# Shaping a minibinder against a bacterial SRPBCC protein

The target was a bacterial protein of the SRPBCC family, or possibly one domain of it. Its binding site combined strands, loops and helices, with nonpolar side chains interspersed among polar and charged ones.

Target sequence: MWSLWPVPIRLPAAEIEIQADRRLAFEVLTAWGAAGPGGEPGSRVLREDGARKLIEFRTPIKGLFGRTKVHRTVEWVTTHEPDRIDFAGEQGPLPLLRDRFVLEEWGACTRMRYESTFGVRGWLAGWLVGKLYVAPMLKRFMRQHLIEMKETIESRARRSKVYPQQPCPPPEGADDAAQ

The starting binder had 76 residues and met the site with three helices.

Starting sequence: KYSKKAQELIVLFERPFDALSDFDQKSSARAFEGILSLISKSSSSDDPDVREVAARAAEHAARFIIQYRFSQFRRQ

Computed backbone of the complex, before any changes:
């Protein structure tokens, strides 16, 4: 085994509940390349290969000094409709980046789990910084990103005629306490 | 106000963070490795301003790992 491959750093999974039908959530999460009203798309499908798509993502990110820069990544995205989406980084600043969204039905709603693994190439100190400093920041941001995705999907659900928004079941522990 | 050492560290971070926008994979990957190296060297400093700049740099580096996919969802 050559030592050129990065050592992976796996983040603990994060979960969130979404008040929307799983099929709608999947549609929103996989709507790559679609032009929304009034704007350019943030993604472009470069190639399709069965259930895999090679997708370019262009993301404006505010830099350390306030100036916004557009970052480009290219990723293989594999879908397993309706319940799983896998991302594998192909081009970008990280030599290893893998994400997974898992969607589970929860009555008329969805539970989404987000898993992330990244790695960096380089000598031991780079790996230790990734594990000790960058990974804890990612844990905080994973929750923030799930909330933003939840809000986006639920906004679509409120205006959906095909998948009308309906109340979710109570949380399991809340059932025992509330009723 | 940041100390002189912390201000110098901010300057050192500028080029590699700008290079993360580079479409050339070798350039952007090298820049990210350089950012991690600077964080490593500065995270154990006895200067609290230097440690704060290193923590902010780690926060910005983390945003490049996961934010790319979410921006397009907000437009739908």
């Amino acid at each position: 085994m050559w030592s050129l491959w990065p050592v992976p750093i796996r983040l603990p999974a994060a979960e969130i509940e979404i008040q929307a039908d799983r099929r709608l959530a999947f549609e929103v999460l996989t709507a790559w390349g679609a032009a929304g009203p009034g704007g350019e798309p943030g993604s472009r499908v470069l190639r399709e290969d069965g259930a895999r798509k090679l997708i370019e993502f262009r993301t404006p990110i505010k830099g350390l000094f306030g100036r916004t820069k557009v970052h480009r990544t290219v990723e293989w995205v594999t879908t397993h409709e309706p319940d799983r989406i896998d991302f594998a980084g192909e081009q970008g600043p990280l030599p290893l980046l893998r994400d997974r969204f898992v969607l589970e039905e929860w009555g008329a709603c969805t539970r989404m789990r987000y898993e992330s693994t990244f790695g960096v190439r380089g000598w031991l100190a780079g790996w230790l910084v990734g594990k000790l400093y960058v990974a804890p920041m990612l844990k905080r941001f994973m929750r923030q990103h799930l909330i933003e995705m939840k809000e986006t999907i639920e906004s679509r659900a409120r205006r959906s005629k095909v998948y009308p928004q309906q109340p979710c079941p109570p949380p399991e522990g809340a059932d025992d306490a509330a009723q | 106000k940041y100390s002189k050492k912390a201000q110098e560290l901010i300057v050192l971070f500028e080029r590699p963070f700008d290079a993360l926008s580079d479409f050339d994979q070798k350039s952007s990957a090298r820049a990210f490795e350089g950012i991690l190296s600077l964080i490593s060297k500065s995270s154990s400093s006895d200067d609290p301003d230097v440690r704060e700049v290193a923590a902010r740099a780690a926060e910005h580096a983390a945003r490049f790992i996961i934010q790319y996919r979410f921006s397009q969802f907000r437009r739908q």

All structures and binding effects described here were predicted by computation, and none was measured. In each trial, a script made replacements in the best binder so far, called the incumbent. Because the replacements came together, no outcome could be assigned to one alone.

## Trial 1

Predicted affinity following A55->T and Q67->E, both in helix 3, turned out about unchanged. Binder A55 had only grazed target M137, and threonine found no lasting partner. Glutamate, close to glutamine in shape, kept position 67 against target H145. Little seemed to depend on either difference, and the starting design remained the incumbent.

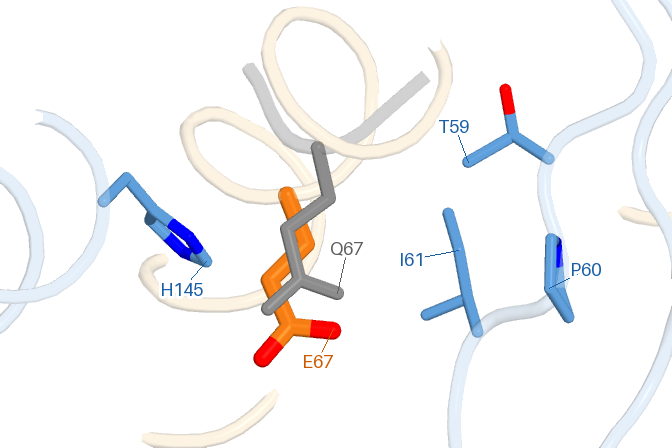
Q67->E near target T59, I61 and H145, with the old side chain gray, the new one orange and target residues blue. Only one of the repeated predictions is pictured each time, with dashes for its possible hydrogen bonds; a bond that most other predictions lack is treated as absent in the text.

## Trial 2

For the I39->Q and F70->H variant, predicted binding was weaker than the incumbent's. Binder I39, in helix 2, had rested on target V129 and Y133, and F70, in helix 3, on target F101, H145 and M149. The variant could not be placed reliably and was dropped. Putting polar groups against largely nonpolar surfaces was a plausible cause.

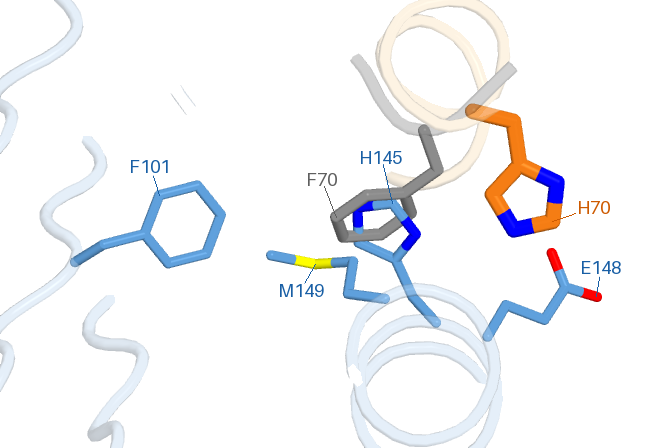
F70->H with target F101, H145, E148 and M149.

## Trial 3

Modelled binding, given D18->Y in helix 1 and R74->A in helix 3, stayed about level. Tyrosine leaned on target K69, which aspartate had hardly reached. Alanine gave up the salt bridge to target E148 and only brushed T152. Either the changes offset each other or neither mattered much, and neither was kept.

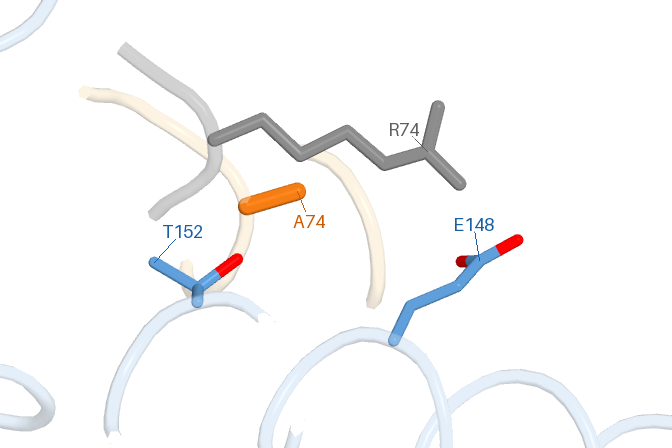
R74->A with target E148 and T152.

## Trial 4

All told, the I65->Y and Q72->M variant was predicted to bind more weakly. Both positions lay in helix 3, where I65 had nestled among target L94, F118 and L138, while Q72 had skimmed target W32 and F57. No dependable pose emerged, and the incumbent stood. Tyrosine's bulk and hydroxyl may have suited that greasy pocket poorly.

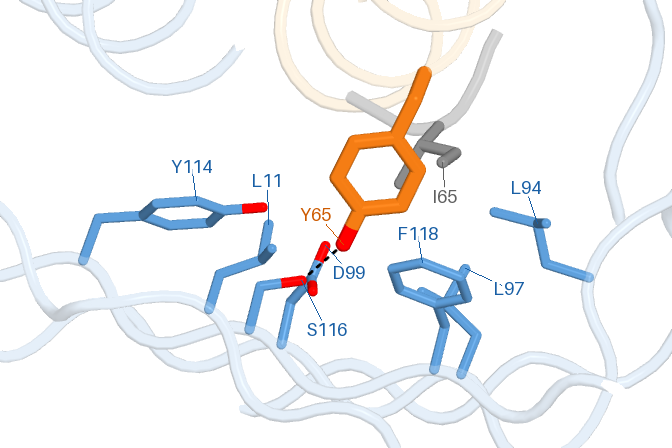
I65->Y amid target L94, L97 and F118.

## Trial 5

As a result of F32->V in helix 2 and Q76->E at the binder's tail, predicted affinity decreased. Phenylalanine had spanned target L94 and V120, but the shorter valine reached only V120. Position 76 stayed marginal, shifting from target R156 and R159 to P60. Lost nonpolar coverage seemed the likelier cost, although contacts also shifted elsewhere. The pair was discarded.

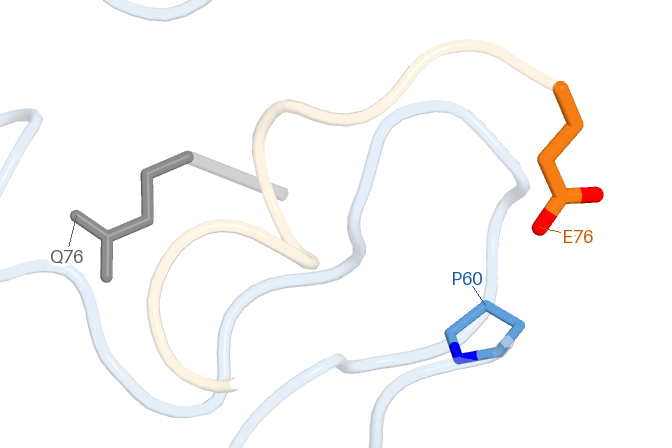
Q76->E near target P60, with the old binder superimposed on the new pose.

## Trial 6

Computed affinity following E33->M and S43->G, both in helix 2, came out lower. Binder E33 had lain against target R121, and S43 against target Y133. The variant's placement was too uncertain to read new contacts. Methionine removed a charge complementary to arginine, and glycine can loosen a helix, so either could have contributed. Neither was retained.

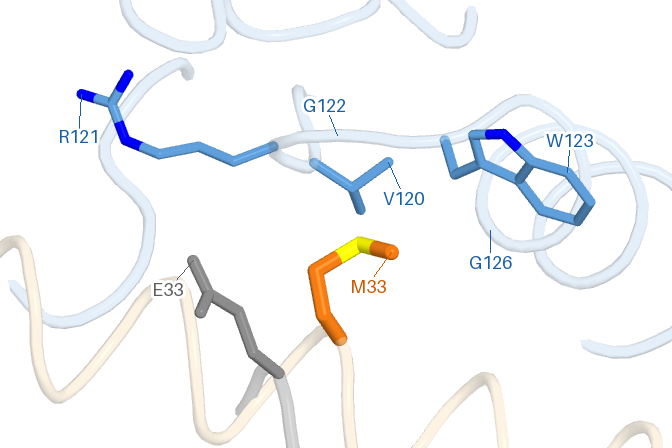
E33->M beside target V120, R121 and W123.

## Trial 7

The variant with Q25->S and S40->R, both in helix 2, was predicted to bind more strongly than the incumbent. Serine gave up glutamine's hydrogen bond to the backbone of target G92 but fitted against both Q91 and G92. Arginine kept serine's contact with target V129. Elsewhere, binder Y68 gained target P93, while binder A62 lost target M137. These exchanges did not clearly explain the gain. The variant became the incumbent.

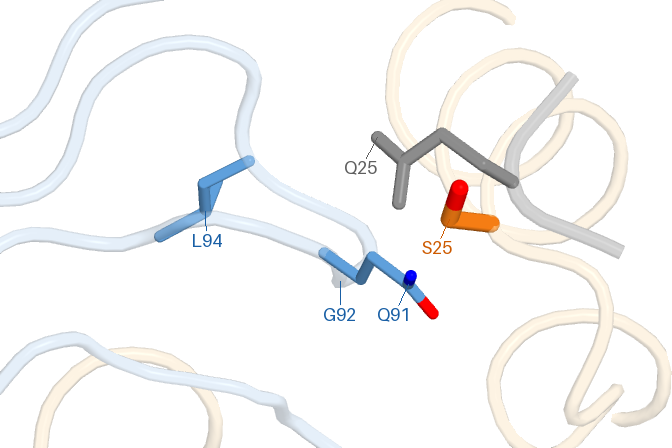
Q25->S with target Q91, G92 and L94.

## Trial 8

With R56->M and R75->A in helix 3, predicted binding rose. Neither arginine had held a stable contact. Methionine now lightly touched target L64, and alanine target A34 and A35. In helix 2, binder L36 and S37 picked up target L124 and W123, respectively. Shedding unpaired charges near nonpolar surface may have helped, though the direct contacts were too faint to settle it. Both replacements were carried forward.

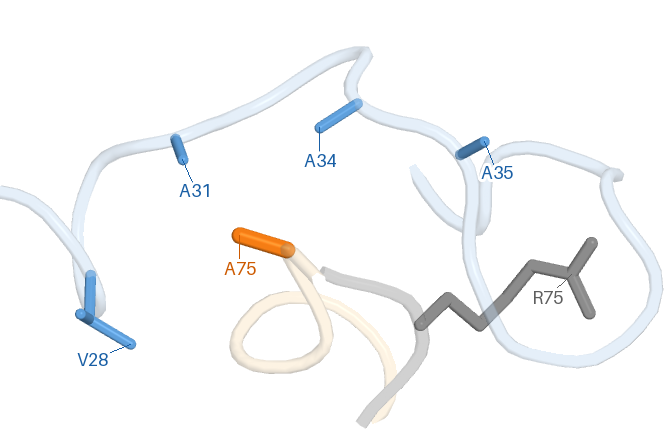
R75->A near target A31, A34 and A35, with the old binder overlaid on the new pose.

## Trial 9

Overall, the L20->R and F32->K variant was expected to bind far more weakly. Binder L20, in helix 1, had hydrogen-bonded through its backbone to target H71, and F32 had covered target L94. The variant yielded no trustworthy pose and was set aside. Like valine earlier, lysine removed the aromatic ring at 32, and it also brought charge to a nonpolar patch, though R20 could have shared the blame.

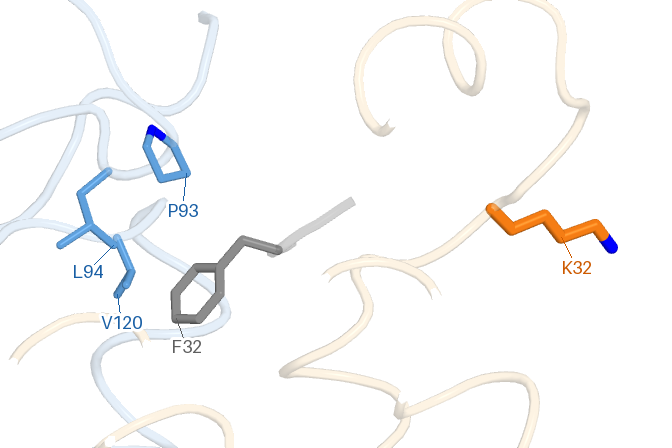
F32->K near target P93, L94 and V120, with the variant superimposed on the earlier design's pose.

## Trial 10

With A29->Q in helix 2 and Q72->G in helix 3, computed affinity increased. Alanine had met only target P93, whereas glutamine stretched along P93, L94 and P95 and hydrogen-bonded to the G92 backbone. Binder S25 also bonded to that backbone. Glycine lost glutamine's contact with target F57 but formed a backbone hydrogen bond to target W32. The added bonds plausibly anchored both helices, and this variant became the incumbent.

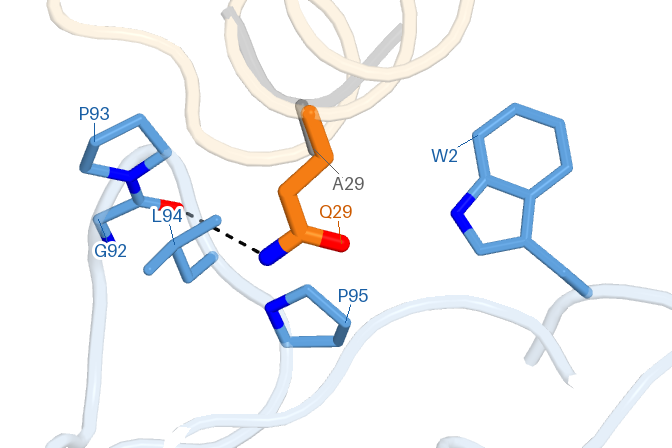
A29->Q along target G92, P93, L94 and P95.

## Trial 11

Predicted affinity following E59->S and R69->L, both in helix 3, turned out lower. Serine kept glutamate's contact with target M137 but lost F141. Binder R69 had formed a salt bridge with target D99 and hydrogen bonds to Y114 and S116, while lying against L97. Leucine touched L97 and S116 but could make none of those bonds, probably leaving the polar groups poorly satisfied. The incumbent stayed.

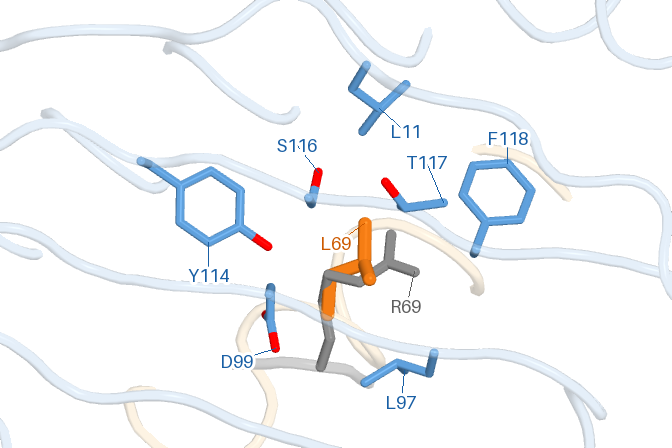
R69->L with target L97, D99, Y114 and S116.

## Trial 12

For the variant with E14->D in helix 1 and F64->Y in helix 3, modelled binding was weaker than the incumbent's. The shorter aspartate nearly lost touch with target F65. Tyrosine preserved phenylalanine's contacts with target I61, H71 and P93 and added a hydrogen bond to H71. That bond may not have repaid the cost of burying a hydroxyl, or the lost reach at 14 may have dominated. Neither replacement survived.

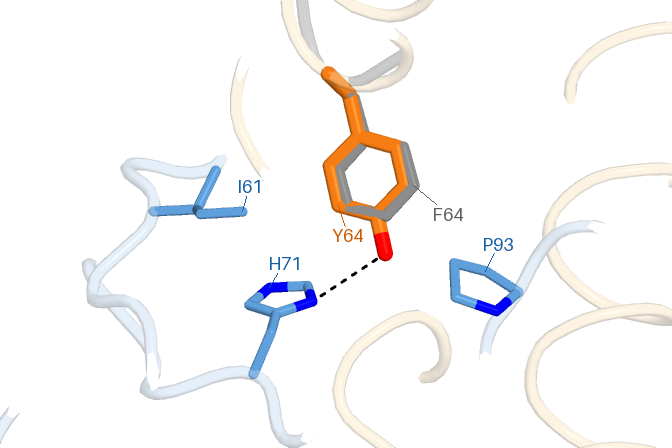
F64->Y among target I61, H71 and P93.

## Trial 13

Predicted binding, given S28->F in helix 2 and E59->V in helix 3, dropped sharply. Serine had sat on target P93, and phenylalanine touched G92 as well. Valine kept glutamate's contacts with target M137 and F141. Elsewhere, new salt bridges appeared, but binder F17, S21 and Y68 lost target L64, K69 and L94, respectively. The local contacts did not explain so large a fall, though the big ring may have displaced the binder. The incumbent was kept.

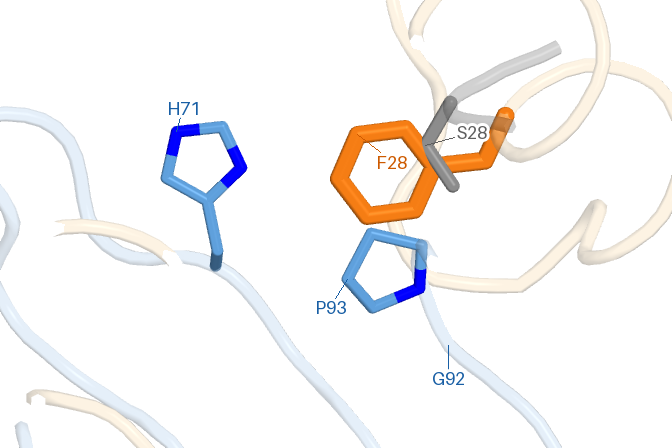
S28->F with target H71, G92 and P93.

## Trial 14

All told, the variant with F13->W and S21->N, both in helix 1, was predicted to bind much more weakly. Phenylalanine had grazed target F65, whereas tryptophan settled on L64. Asparagine kept serine's contact with target H71, lost K69, and hydrogen-bonded to the backbone of V70 and R72. Meanwhile binder E14 and F17 lost their hold on target F65 and L64, suggesting that the larger side chains had shifted the helix. The pair was rejected.

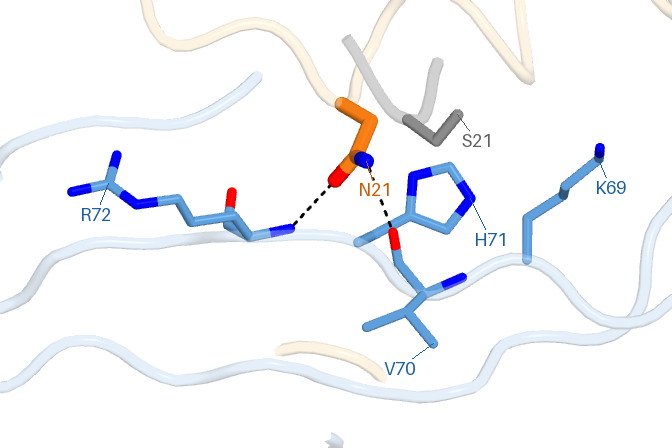
S21->N beside target K69, V70, H71 and R72.

## Trial 15

As a result of F17->E and S21->A in helix 1 and F23->D in the following loop, predicted affinity increased. Glutamate kept phenylalanine's contact with target L64, reached F65 and hydrogen-bonded to the L64 backbone. Alanine, small like serine, stayed against target K69 and H71. Binder F23 had lain on target R58 and R72; aspartate still touched R72 and formed a salt bridge with R58. An acid plausibly suited those arginines better than a ring. All three replacements entered the incumbent.

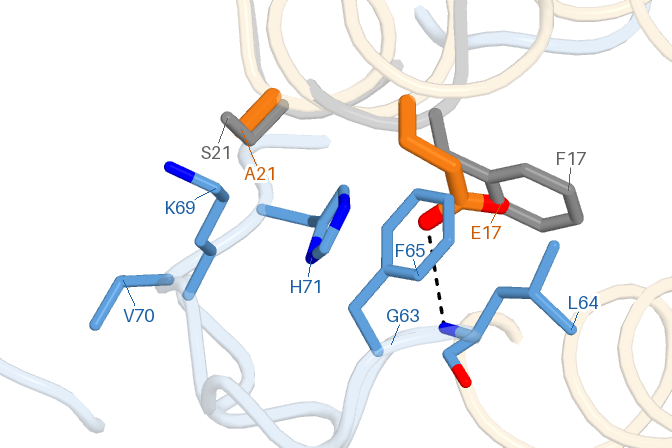
F17->E and S21->A with target L64, F65, K69 and H71.

## Trial 16

Computed affinity following L36->Q in helix 2 and I66->L in helix 3 was far lower. Glutamine remained against target L124 and added a hydrogen bond to its backbone. At 66, leucine kept target F141 and M142 but traded L138 and H145 for L11. Binder D23 also lost its salt bridge to target R58. Altered side-chain shape may have unsettled the fit, or position 36 may have needed to stay nonpolar. The incumbent stood.

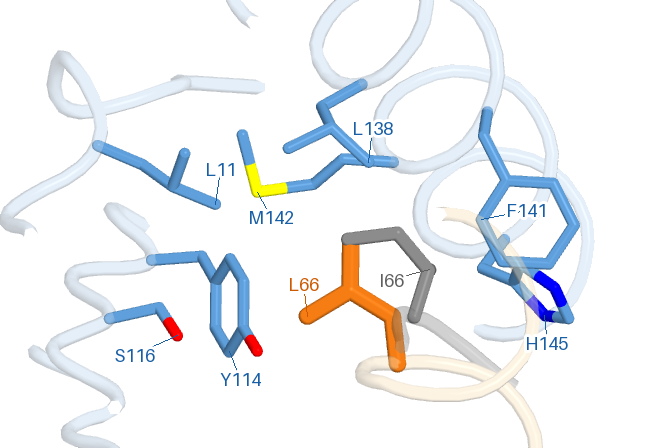
I66->L among target L11, L138, F141, M142 and H145.

## What this target wants from a binder

The best design came from trial 15 and carried F17->E, S21->A, F23->D, Q25->S, A29->Q, S40->R, R56->M, Q72->G and R75->A. It had a confidently modelled interface and was predicted to bind far better than the start.

Final sequence: KYSKKAQELIVLFERPEDALADDDSKSSQRAFEGILSLIRKSSSSDDPDVREVAAMAAEHAARFIIQYRFSGFRAQ

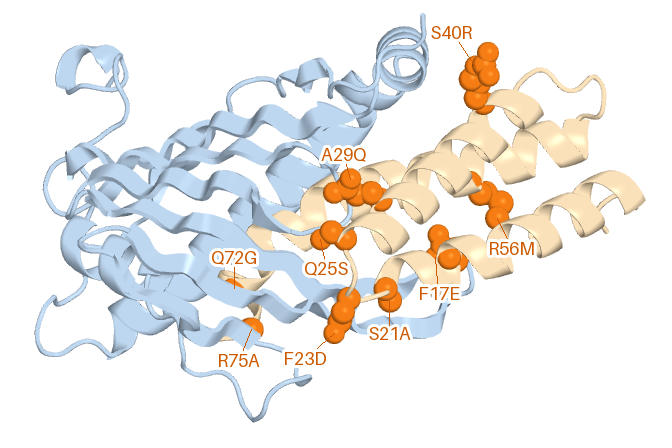
The final complex, with the target pale blue, the binder pale orange and side chains that differ from the start as orange spheres.

The predictions favored keeping the nonpolar core of helix 3: binder F64 against target I61, H71 and P93, I65 against L94 and F118, I66 against L138 and M142, and F70 against F101 and M149. Binder Y68 and F73 extended that surface but were never varied. Within it, arginine at 69 suited target D99, Y114 and S116. In helix 2, the favored designs kept F32 on target L94 and L36 on L124.

Around this core, the predictions favored polar groups with specific partners: binder E17 with the target's L64 backbone, D23 with R58, S25 and Q29 with the G92 backbone, and E33 with R121. Small residues were favored at binder positions 21, 28 and 72.

With the caution that no replacement was tested alone, the predictions argued against polar or charged groups in the nonpolar core, added bulk at 13, 21 or 28, and removal of the arginine at 69. They also disfavored adding a hydrogen bond at the expense of existing contacts.